User: The target is an EthD family reductase from Cobetia crustatorum: MIKVNVLYPNGPQATFDFDYYRNTHLPLVAELLGDALQDKHVEMGLDASPGGEKAPYIAIGSLYFATVEAFHASLGPHAEQLMADVINFTNTQPSFQVSELL

The starting binder is a nanobody: QVQLVESGGGLVQAGGSLRLSCVVSGSLDNALFMGWYRQAPGKQRELVAAILAGILPLYVDSVKGRFTISKDNAKKTVYLQMNSLKPEDTADYFCNLLLFTKKVLRVWGQGTQVTVSS

A model of the two together, with the target as the first chain:
């Protein structure tokens, strides 16, 4: 099983609409990717320090697939559409980490 | 206004290689999506390869292992290296960008023709 983390960087001007992401974006991902997507969720960054140090990511999206091949094959036809939706929930540019669950 | 110019297409024998270039008139730093699409006569335009958020490449099954997408931010260029070409790869190839500004800016190139002869 593999995990795709979508990392939305934090910053002084960063915004993230968690209601849209949870209620619109993730359901759209599930609709388009179908059975290839095994699970999904979003994590809200928490400031970890009493000194007010901000979380490095305002949000982290998590998508789960059986294999990297399943991820590529399901995402490819829909990737442009899903990336175009990013402006509807954040002003941050995402980055990605693909990992294997051990 | 951002413009894309594709080059590197042409006629090649099956088993051969071509490298397509997509030169961008603006910065690639804000690109959410860099894609190569192709369209054969009478077919719909289809994705071939993409780079998501400047870091994550993905490929359709029919080209996986044969084609490689890459970028050079300094040269403002997106590349498609096409190896082990087959007649089925014959198509017009188009570069596409999504740029993340105050709005999403979607840009297409004019296309470059690839013909693979047997």
């Amino acid at each position: 099983m593999i995990k795709v983390n979508v990392l939305y960087p934090n910053g002084p001007q960063a915004t993230f609409d968690f209601d849209y992401y949870r209620n619109t974006h993730l359901p759209l991902v599930a609709e388009l990717l179908g059975d290839a997507l095994q699970d999904k969720h979003v994590e809200m960054g928490l400031d970890a320090s009493p000194g007010g140090e901000k979380a490095p990511y305002i949000a982290i999206g998590s998508l789960y697939f059986a294999t990297v091949e399943a991820f590529h094959a399901s995402l490819g036809p829909h990737a442009e559409q899903l990336m175009a939706d990013v402006i509807n929930f954040t002003n941050t540019q995402p980055s990605f980490q693909v990992s294997e669950l051990l | 206004q951002v413009q894309l110019v594709e080059s590197g297409g042409g006629l090649v024998q099956a088993g051969g290689s071509l490298r397509l270039s997509c030169v961008v008139s603006g910065s690639l730093d804000n690109a959410l999506f860099m894609g190569w699409y192709r369209q054969a006569p009478g077919k719909q335009r289809e994705l071939v390869a993409a780079i998501l958020a400047g870091i994550l490449p993905l490929y359709v099954d029919s080209v996986k292992g044969r084609f490689t997408i890459s970028k050079d931010n300094a040269k403002k260029t997106v590349y498609l290296q096409m190896n082990s070409l087959k007649p089925e790869d014959t198509a017009d190839y188009f570069c596409n960008l999504l740029l993340f500004t105050k709005k999403v800016l979607r840009v297409w190139g004019q296309g470059t023709q690839v013909t693979v002869s047997s």

Where does it sit?

Reply: It covers a helical stretch of the target from Phe71 to Ile87, the loop around Gln93, and a strand carrying Phe96. All three of its CDR loops take part. Numbering is sequential along each chain, not by an antibody scheme. The structures and binding outcomes here are computational estimates, and none has been measured.

User: Each design builds on the best so far, the incumbent. Would you expect F33W with F100I to destabilise the complex?

Reply: Yes, it is likely destabilised severely. In the incumbent, binder Phe33 rests on target Ala79 and Glu80, while binder Phe100 covers target Ile87 and Asn91 to Gln93. The mutant cannot be placed reliably, so neither mutation can be singled out.

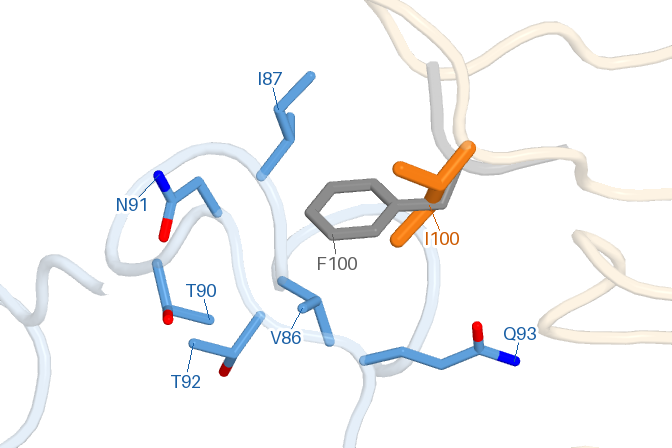
F100I near target Ile87 and Thr90 to Gln93, with the old side chain gray, the new one orange and target residues blue. Each close-up shows one of several predicted models, with close polar atoms joined by dashes; the description keeps to bonds found in a majority of the models.

User: Choose one label for L52D with P57L: beneficial, detrimental, or neutral.

Reply: Detrimental, by a large predicted margin. In CDR2, Leu52 meets target Ala79, Met83 and Phe96, whereas aspartate keeps only Met83. Binder Ala31 also loses its backbone hydrogen bond to target Gln93. Position 57 stays peripheral, so a charge in a greasy patch is the likelier culprit.

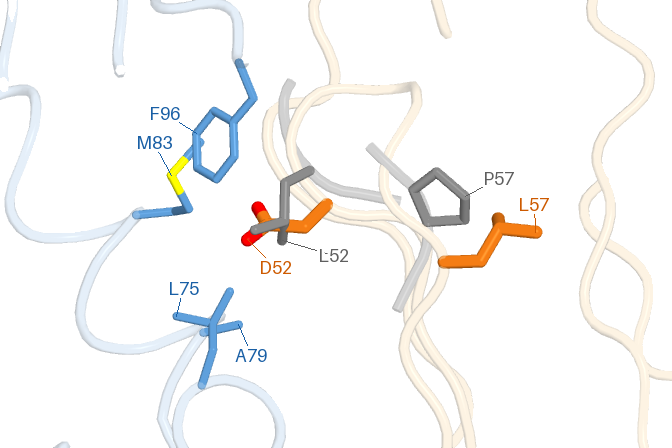
L52D and P57L, with target Leu75, Ala79, Met83 and Phe96.

User: Would L32F, L52F and F100Y make the binder better?

Reply: Probably not; it looks far worse. Binder Leu32, in CDR1, and Leu52 both lie against target Met83. All three mutations add bulk, so crowding is plausible, but there is no dependable model of the new contacts.

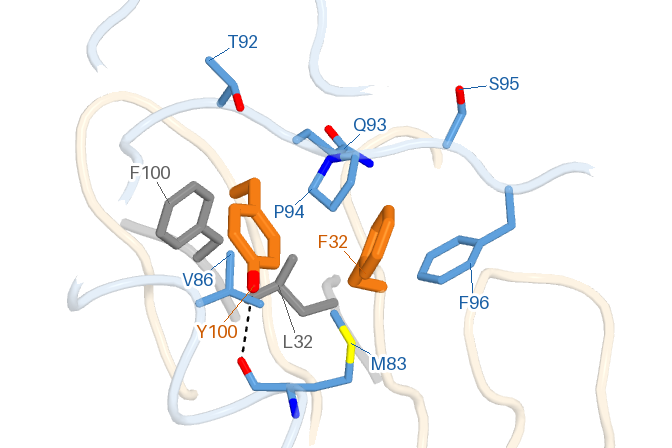
F100Y and L32F near target Met83, Val86 and Thr92 to Phe96.

User: Is N30Q with L56V harmful or helpful?

Reply: Harmful, apparently. Binder Leu56 spans target Phe71 and Phe96, but the shorter valine reaches only Phe96, and binder Ile55 loses target Ser95. Position 30 just grazes target Gln93 either way, which points to lost hydrophobic reach at 56.

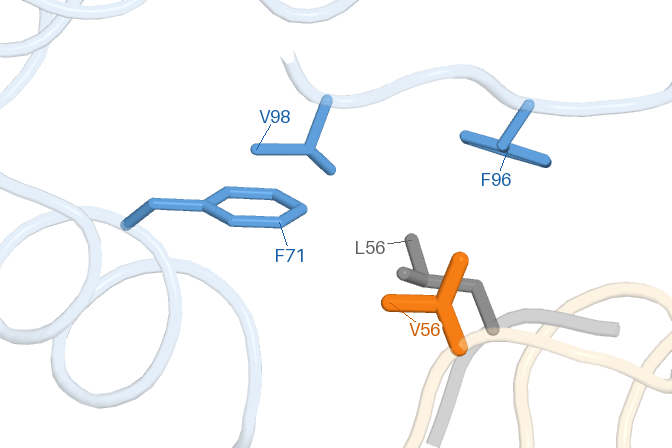
L56V beside target Phe71, Phe96 and Val98.

User: Would you expect L52F with R106Q to destabilise the complex?

Reply: Yes, likely by a lot. Glutamine cannot replace the salt bridge from CDR3's Arg106 to target Glu80, and phenylalanine may be too large for Leu52's space beside target Met83. Both are inferences, since the mutant's placement is uncertain.

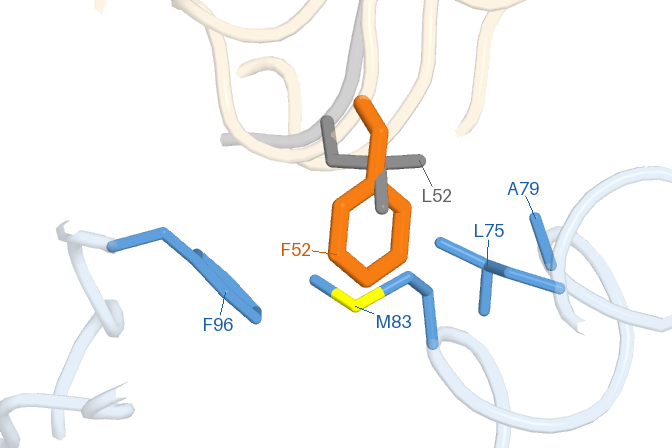
L52F among target Leu75, Ala79, Met83 and Phe96.

User: Which label fits L58I, K103L and V104I: beneficial, detrimental, or neutral?

Reply: Neutral, as predicted, so the incumbent stays. Binder Ile58 still meets target His72 and Leu75, Ile104 still meets target Ile87, and position 103 remains marginal. These similar side chains seem tolerated, although binder Ile55 loses target Phe96 and binder Phe100 loses target Gln93.

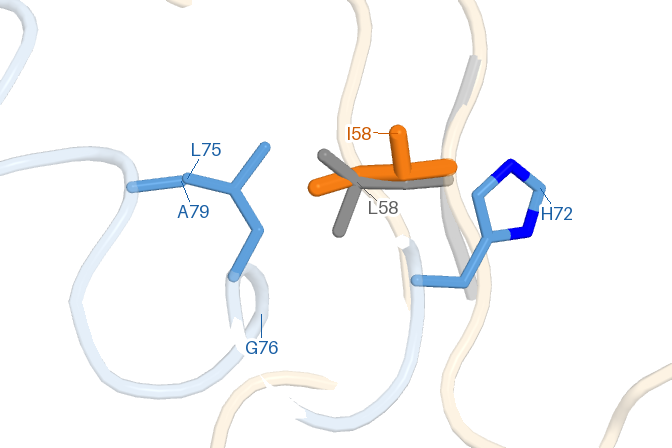
L58I beside target His72, Leu75, Gly76 and Ala79.

User: Would F33V with L58N make the binder better?

Reply: Probably not; it looks much worse. Binder Phe33 and Leu58 both cover the target's helical stretch. A small valine and a polar asparagine would offer it less hydrophobic surface, though no trustworthy arrangement emerges to confirm that.

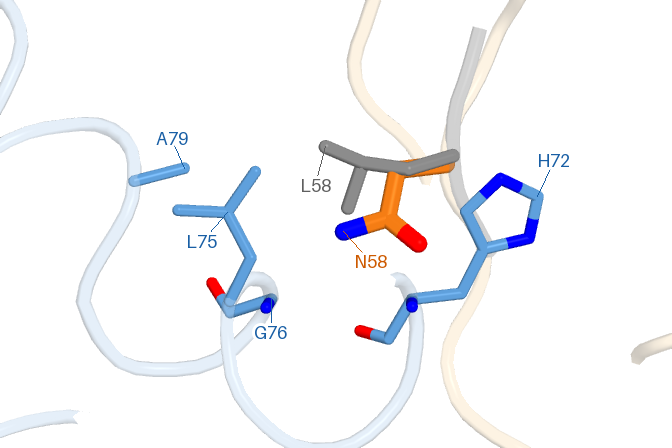
L58N laid onto the incumbent's pose, near target His72, Leu75, Gly76 and Ala79.

User: Is L98I with K102I harmful or helpful?

Reply: Harmful, apparently. In CDR3, Leu98 contacts target Glu80, Met83 and Ala84. Isoleucine loses Met83, and binder Ala31's bond to target Gln93 goes too. Position 102 hardly reaches the target, so branching nearer the backbone at 98 may be the trouble.

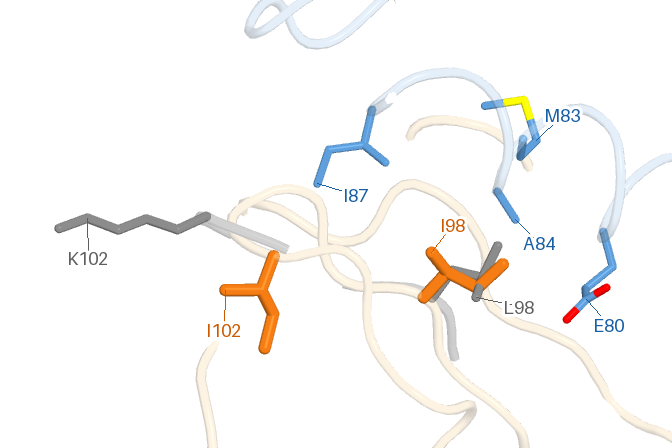
L98I and K102I, with target Glu80, Met83, Ala84 and Ile87.

User: Would L98F with V104F destabilise the complex?

Reply: Yes, it is likely much less stable. Binder Leu98 and Val104 sit against the target helix, at Ala84 and Ile87 respectively. Two aromatic rings may not fit there, but the model is too uncertain to show their contacts.

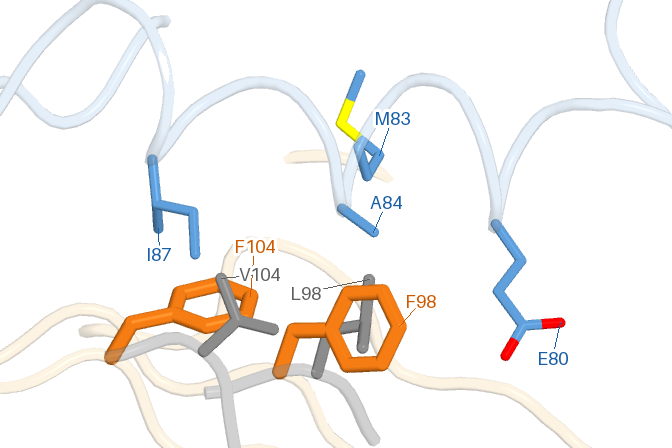
L98F and V104F along target Glu80, Met83, Ala84 and Ile87.

User: Choose one label for I55T with F100Q: beneficial, detrimental, or neutral.

Reply: Beneficial in the prediction, and this becomes the incumbent. Binder Gln100 trades the ring's broad contact for a hydrogen bond to the backbone of target Thr90, while Thr55 largely withdraws from target Ser95 and Phe96. Elsewhere, binder Phe33, Ala53 and Leu58 gain target Met83, Pro94 and Gly76 respectively, and binder Leu32 loses Pro94. An amide may suit the loop's exposed backbone, but the two mutations are not separated.

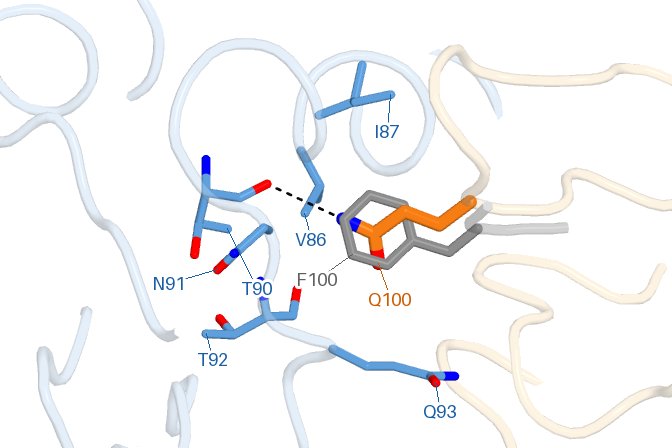
F100Q beside target Ile87, Thr90, Asn91 and Thr92.

User: Would L32K, T55S and K103R make the binder better?

Reply: Probably not; it looks about unchanged, and none is carried forward. Binder Lys32 keeps target Met83, loses Val86, and hydrogen-bonds to target Gln93 and the Thr92 backbone. Those bonds may merely offset lost packing, including binder Leu98's with target Glu80. Positions 55 and 103 stay on the fringe.

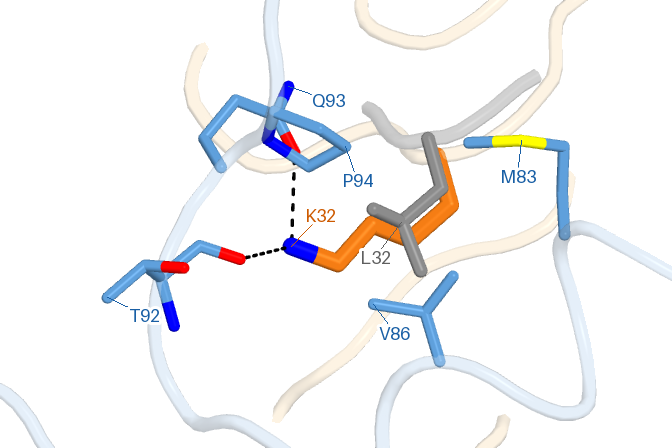
L32K near target Met83, Val86, Thr92 and Gln93.

User: Are L32Y, F33A and K102E together harmful or helpful?

Reply: Very harmful, apparently. Alanine removes the binder ring covering target Ala79, Glu80 and Met83, while tyrosine adds bulk near target Met83 and Val86. Without a credible placement, neither these nor the charge reversal at 102 can be blamed alone.

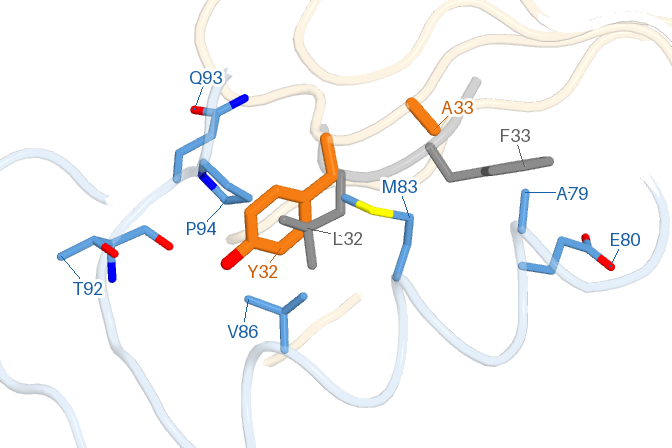
L32Y and F33A, with target Ala79, Glu80, Met83 and Val86.

User: Would you expect A53G with V104L to destabilise the complex?

Reply: No, it is likely stabilised, and both mutations join the incumbent. Binder Gly53 gives up alanine's close contact with target Pro94, which binder Leu32 regains. Leu104 meets target Ala84 and Ile87 as valine does, and binder Gln100 adds target Asn91. Removing a methyl may let the loops settle, or leucine may fit the helix better.

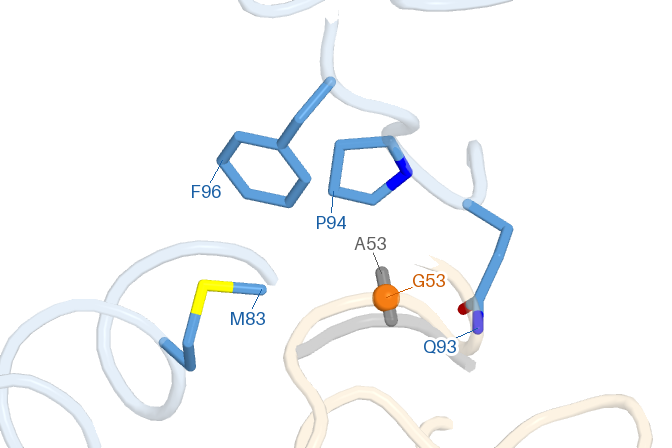
A53G near target Met83, Gln93, Pro94 and Phe96.

User: Choose one label for T55S, L58H and R106K: beneficial, detrimental, or neutral.

Reply: Beneficial, as modelled, and all three are carried forward. Binder His58 keeps leucine's contacts with target His72, Leu75 and Gly76, and adds hydrogen bonds to His72 and the Gly76 backbone. Lys106 preserves the salt bridge to target Glu80, and Ser55 remains marginal. In the binder's framework, Tyr37 gains a hydrogen bond to Glu80 and Leu47 reaches target Pro77, though CDR3's Leu98 loses target Met83. Histidine's mix of packing and polarity is a plausible cause, but is not isolated.

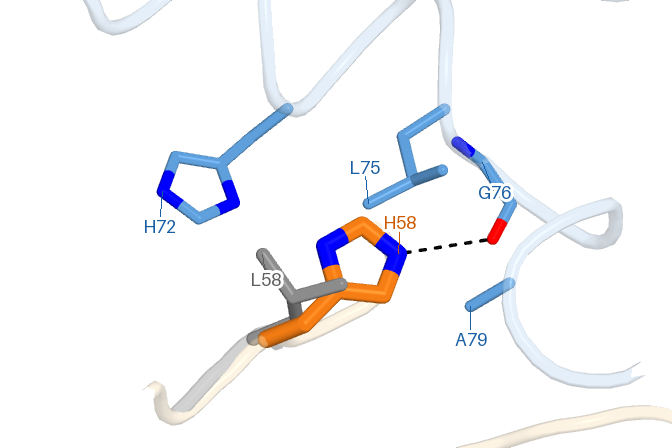
L58H beside target His72, Leu75, Gly76 and Ala79.

User: Would N30S with P57N make the binder better?

Reply: Probably not; it looks much the same, so the incumbent holds. Binder Ser30 gains a backbone hydrogen bond to target Gln93 without evident benefit, and position 57 only brushes target His72 either way.

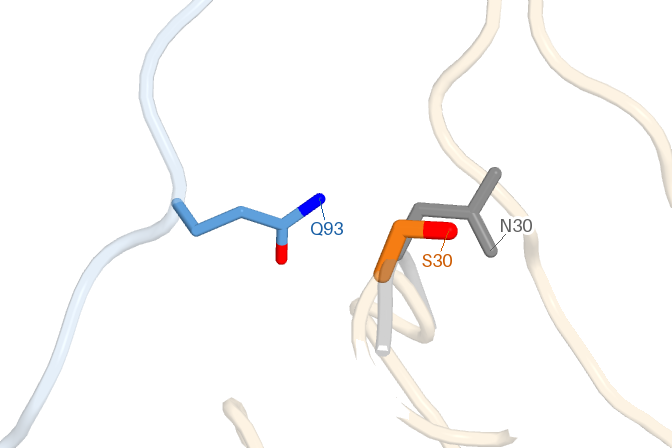
N30S beside target Gln93.

User: Is the combination G53R, L56D and L104V harmful or helpful?

Reply: Strongly harmful, apparently, with no reliable geometry for the new contacts. Arginine adds bulk near target Pro94, and aspartate replaces the leucine against target Phe71 and Phe96. These are likelier causes than Val104, which earlier incumbents accommodate.

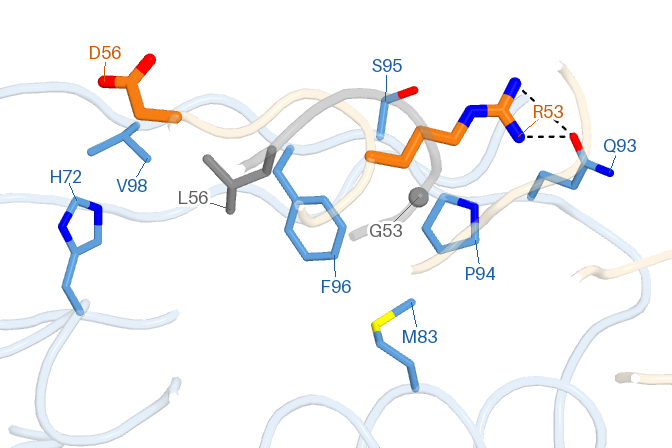
G53R and L56D, with target His72, Met83, Pro94 and Phe96.

User: Would you expect L52I with L56T to destabilise the complex?

Reply: Yes, likely to a large degree. Binder Ile52 keeps target Met83 and Phe96 and adds Ala79, but Thr56 loses target Phe71, as valine does. Binder His58 also loses its hydrogen bond to target His72, and binder Leu32 and Leu47 shed contacts. Reach at 56 again seems important, though isoleucine's shape may contribute.

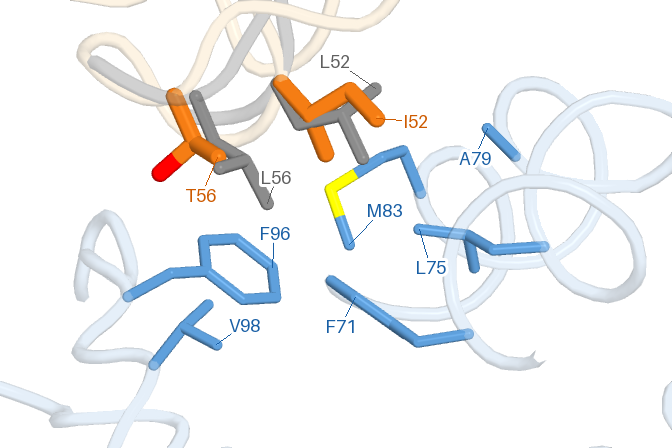
L52I and L56T among target Phe71, Ala79, Met83 and Phe96.

User: Which label fits G53V with S55Y: beneficial, detrimental, or neutral?

Reply: Detrimental, with a large predicted loss. Both binder positions go from slight to close contact: Val53 meets target Gln93 and Pro94, while Tyr55 meets target Phe71, Phe96 and Val98 and hydrogen-bonds to His72. However, binder Ala31, Leu47 and Leu52 lose their links to target Gln93, Pro77 and Phe96 respectively. The added bulk may displace better interactions, but the contacts alone do not explain so large a drop.

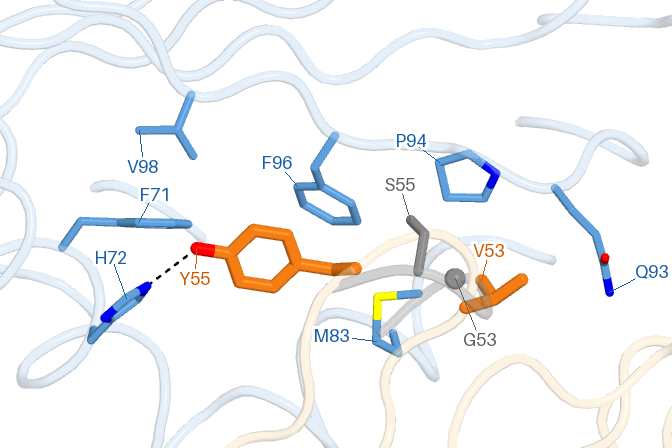
S55Y and G53V, with target Phe71, His72, Gln93, Pro94 and Phe96.

User: Which design is best overall?

Reply: The one carrying A53G, I55S, L58H, F100Q, V104L and R106K, which is predicted to be far better than the start and has a confidently modelled interface: QVQLVESGGGLVQAGGSLRLSCVVSGSLDNALFMGWYRQAPGKQRELVAAILGGSLPHYVDSVKGRFTISKDNAKKTVYLQMNSLKPEDTADYFCNLLLQTKKLLKVWGQGTQVTVSS

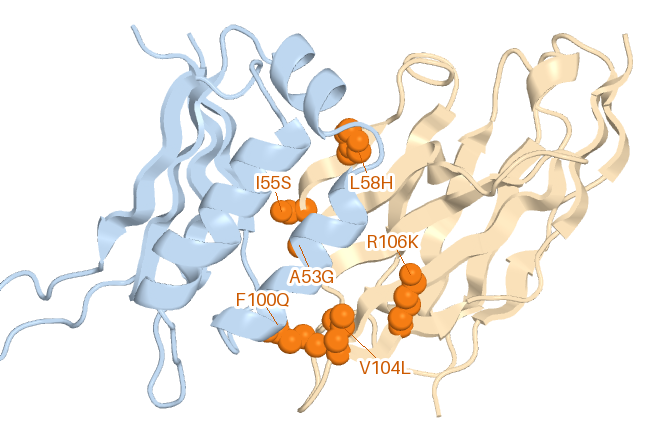
The whole final complex, with the target pale blue, the binder pale orange and side chains that differ from the start as orange spheres.

User: What does this target want from a binder?

Reply: The predictions favor a closely fitted hydrophobic core. Binder Phe33 covers target Ala79, Glu80 and Met83, binder Leu52 meets target Met83 and Phe96, and binder Leu56 reaches both target Phe71 and Phe96. Binder leucines at 98 and 104 follow the helix around target Ala84, and another at 32 meets target Val86 and Pro94, though lysine seems tolerated there.

Around that core, they favor polar partners: binder His58 for target His72 and Gly76, binder Gln100 for the backbone of target Thr90 and Thr92, and the binder's Ala31 backbone for target Gln93. Target Glu80 takes a positive side chain at binder position 106, along with hydrogen bonds from binder Tyr37 and Asn96.

They also favor small residues at binder positions 53 and 55, while 30, 57 and 103 appear more permissive. Designs fare worse when they put aromatic rings in place of core leucines, shorten Leu56, replace Phe33, place aspartate at 52 or 56, or remove the charge at 106. Because the mutations come in groups, these preferences at single positions remain inferences.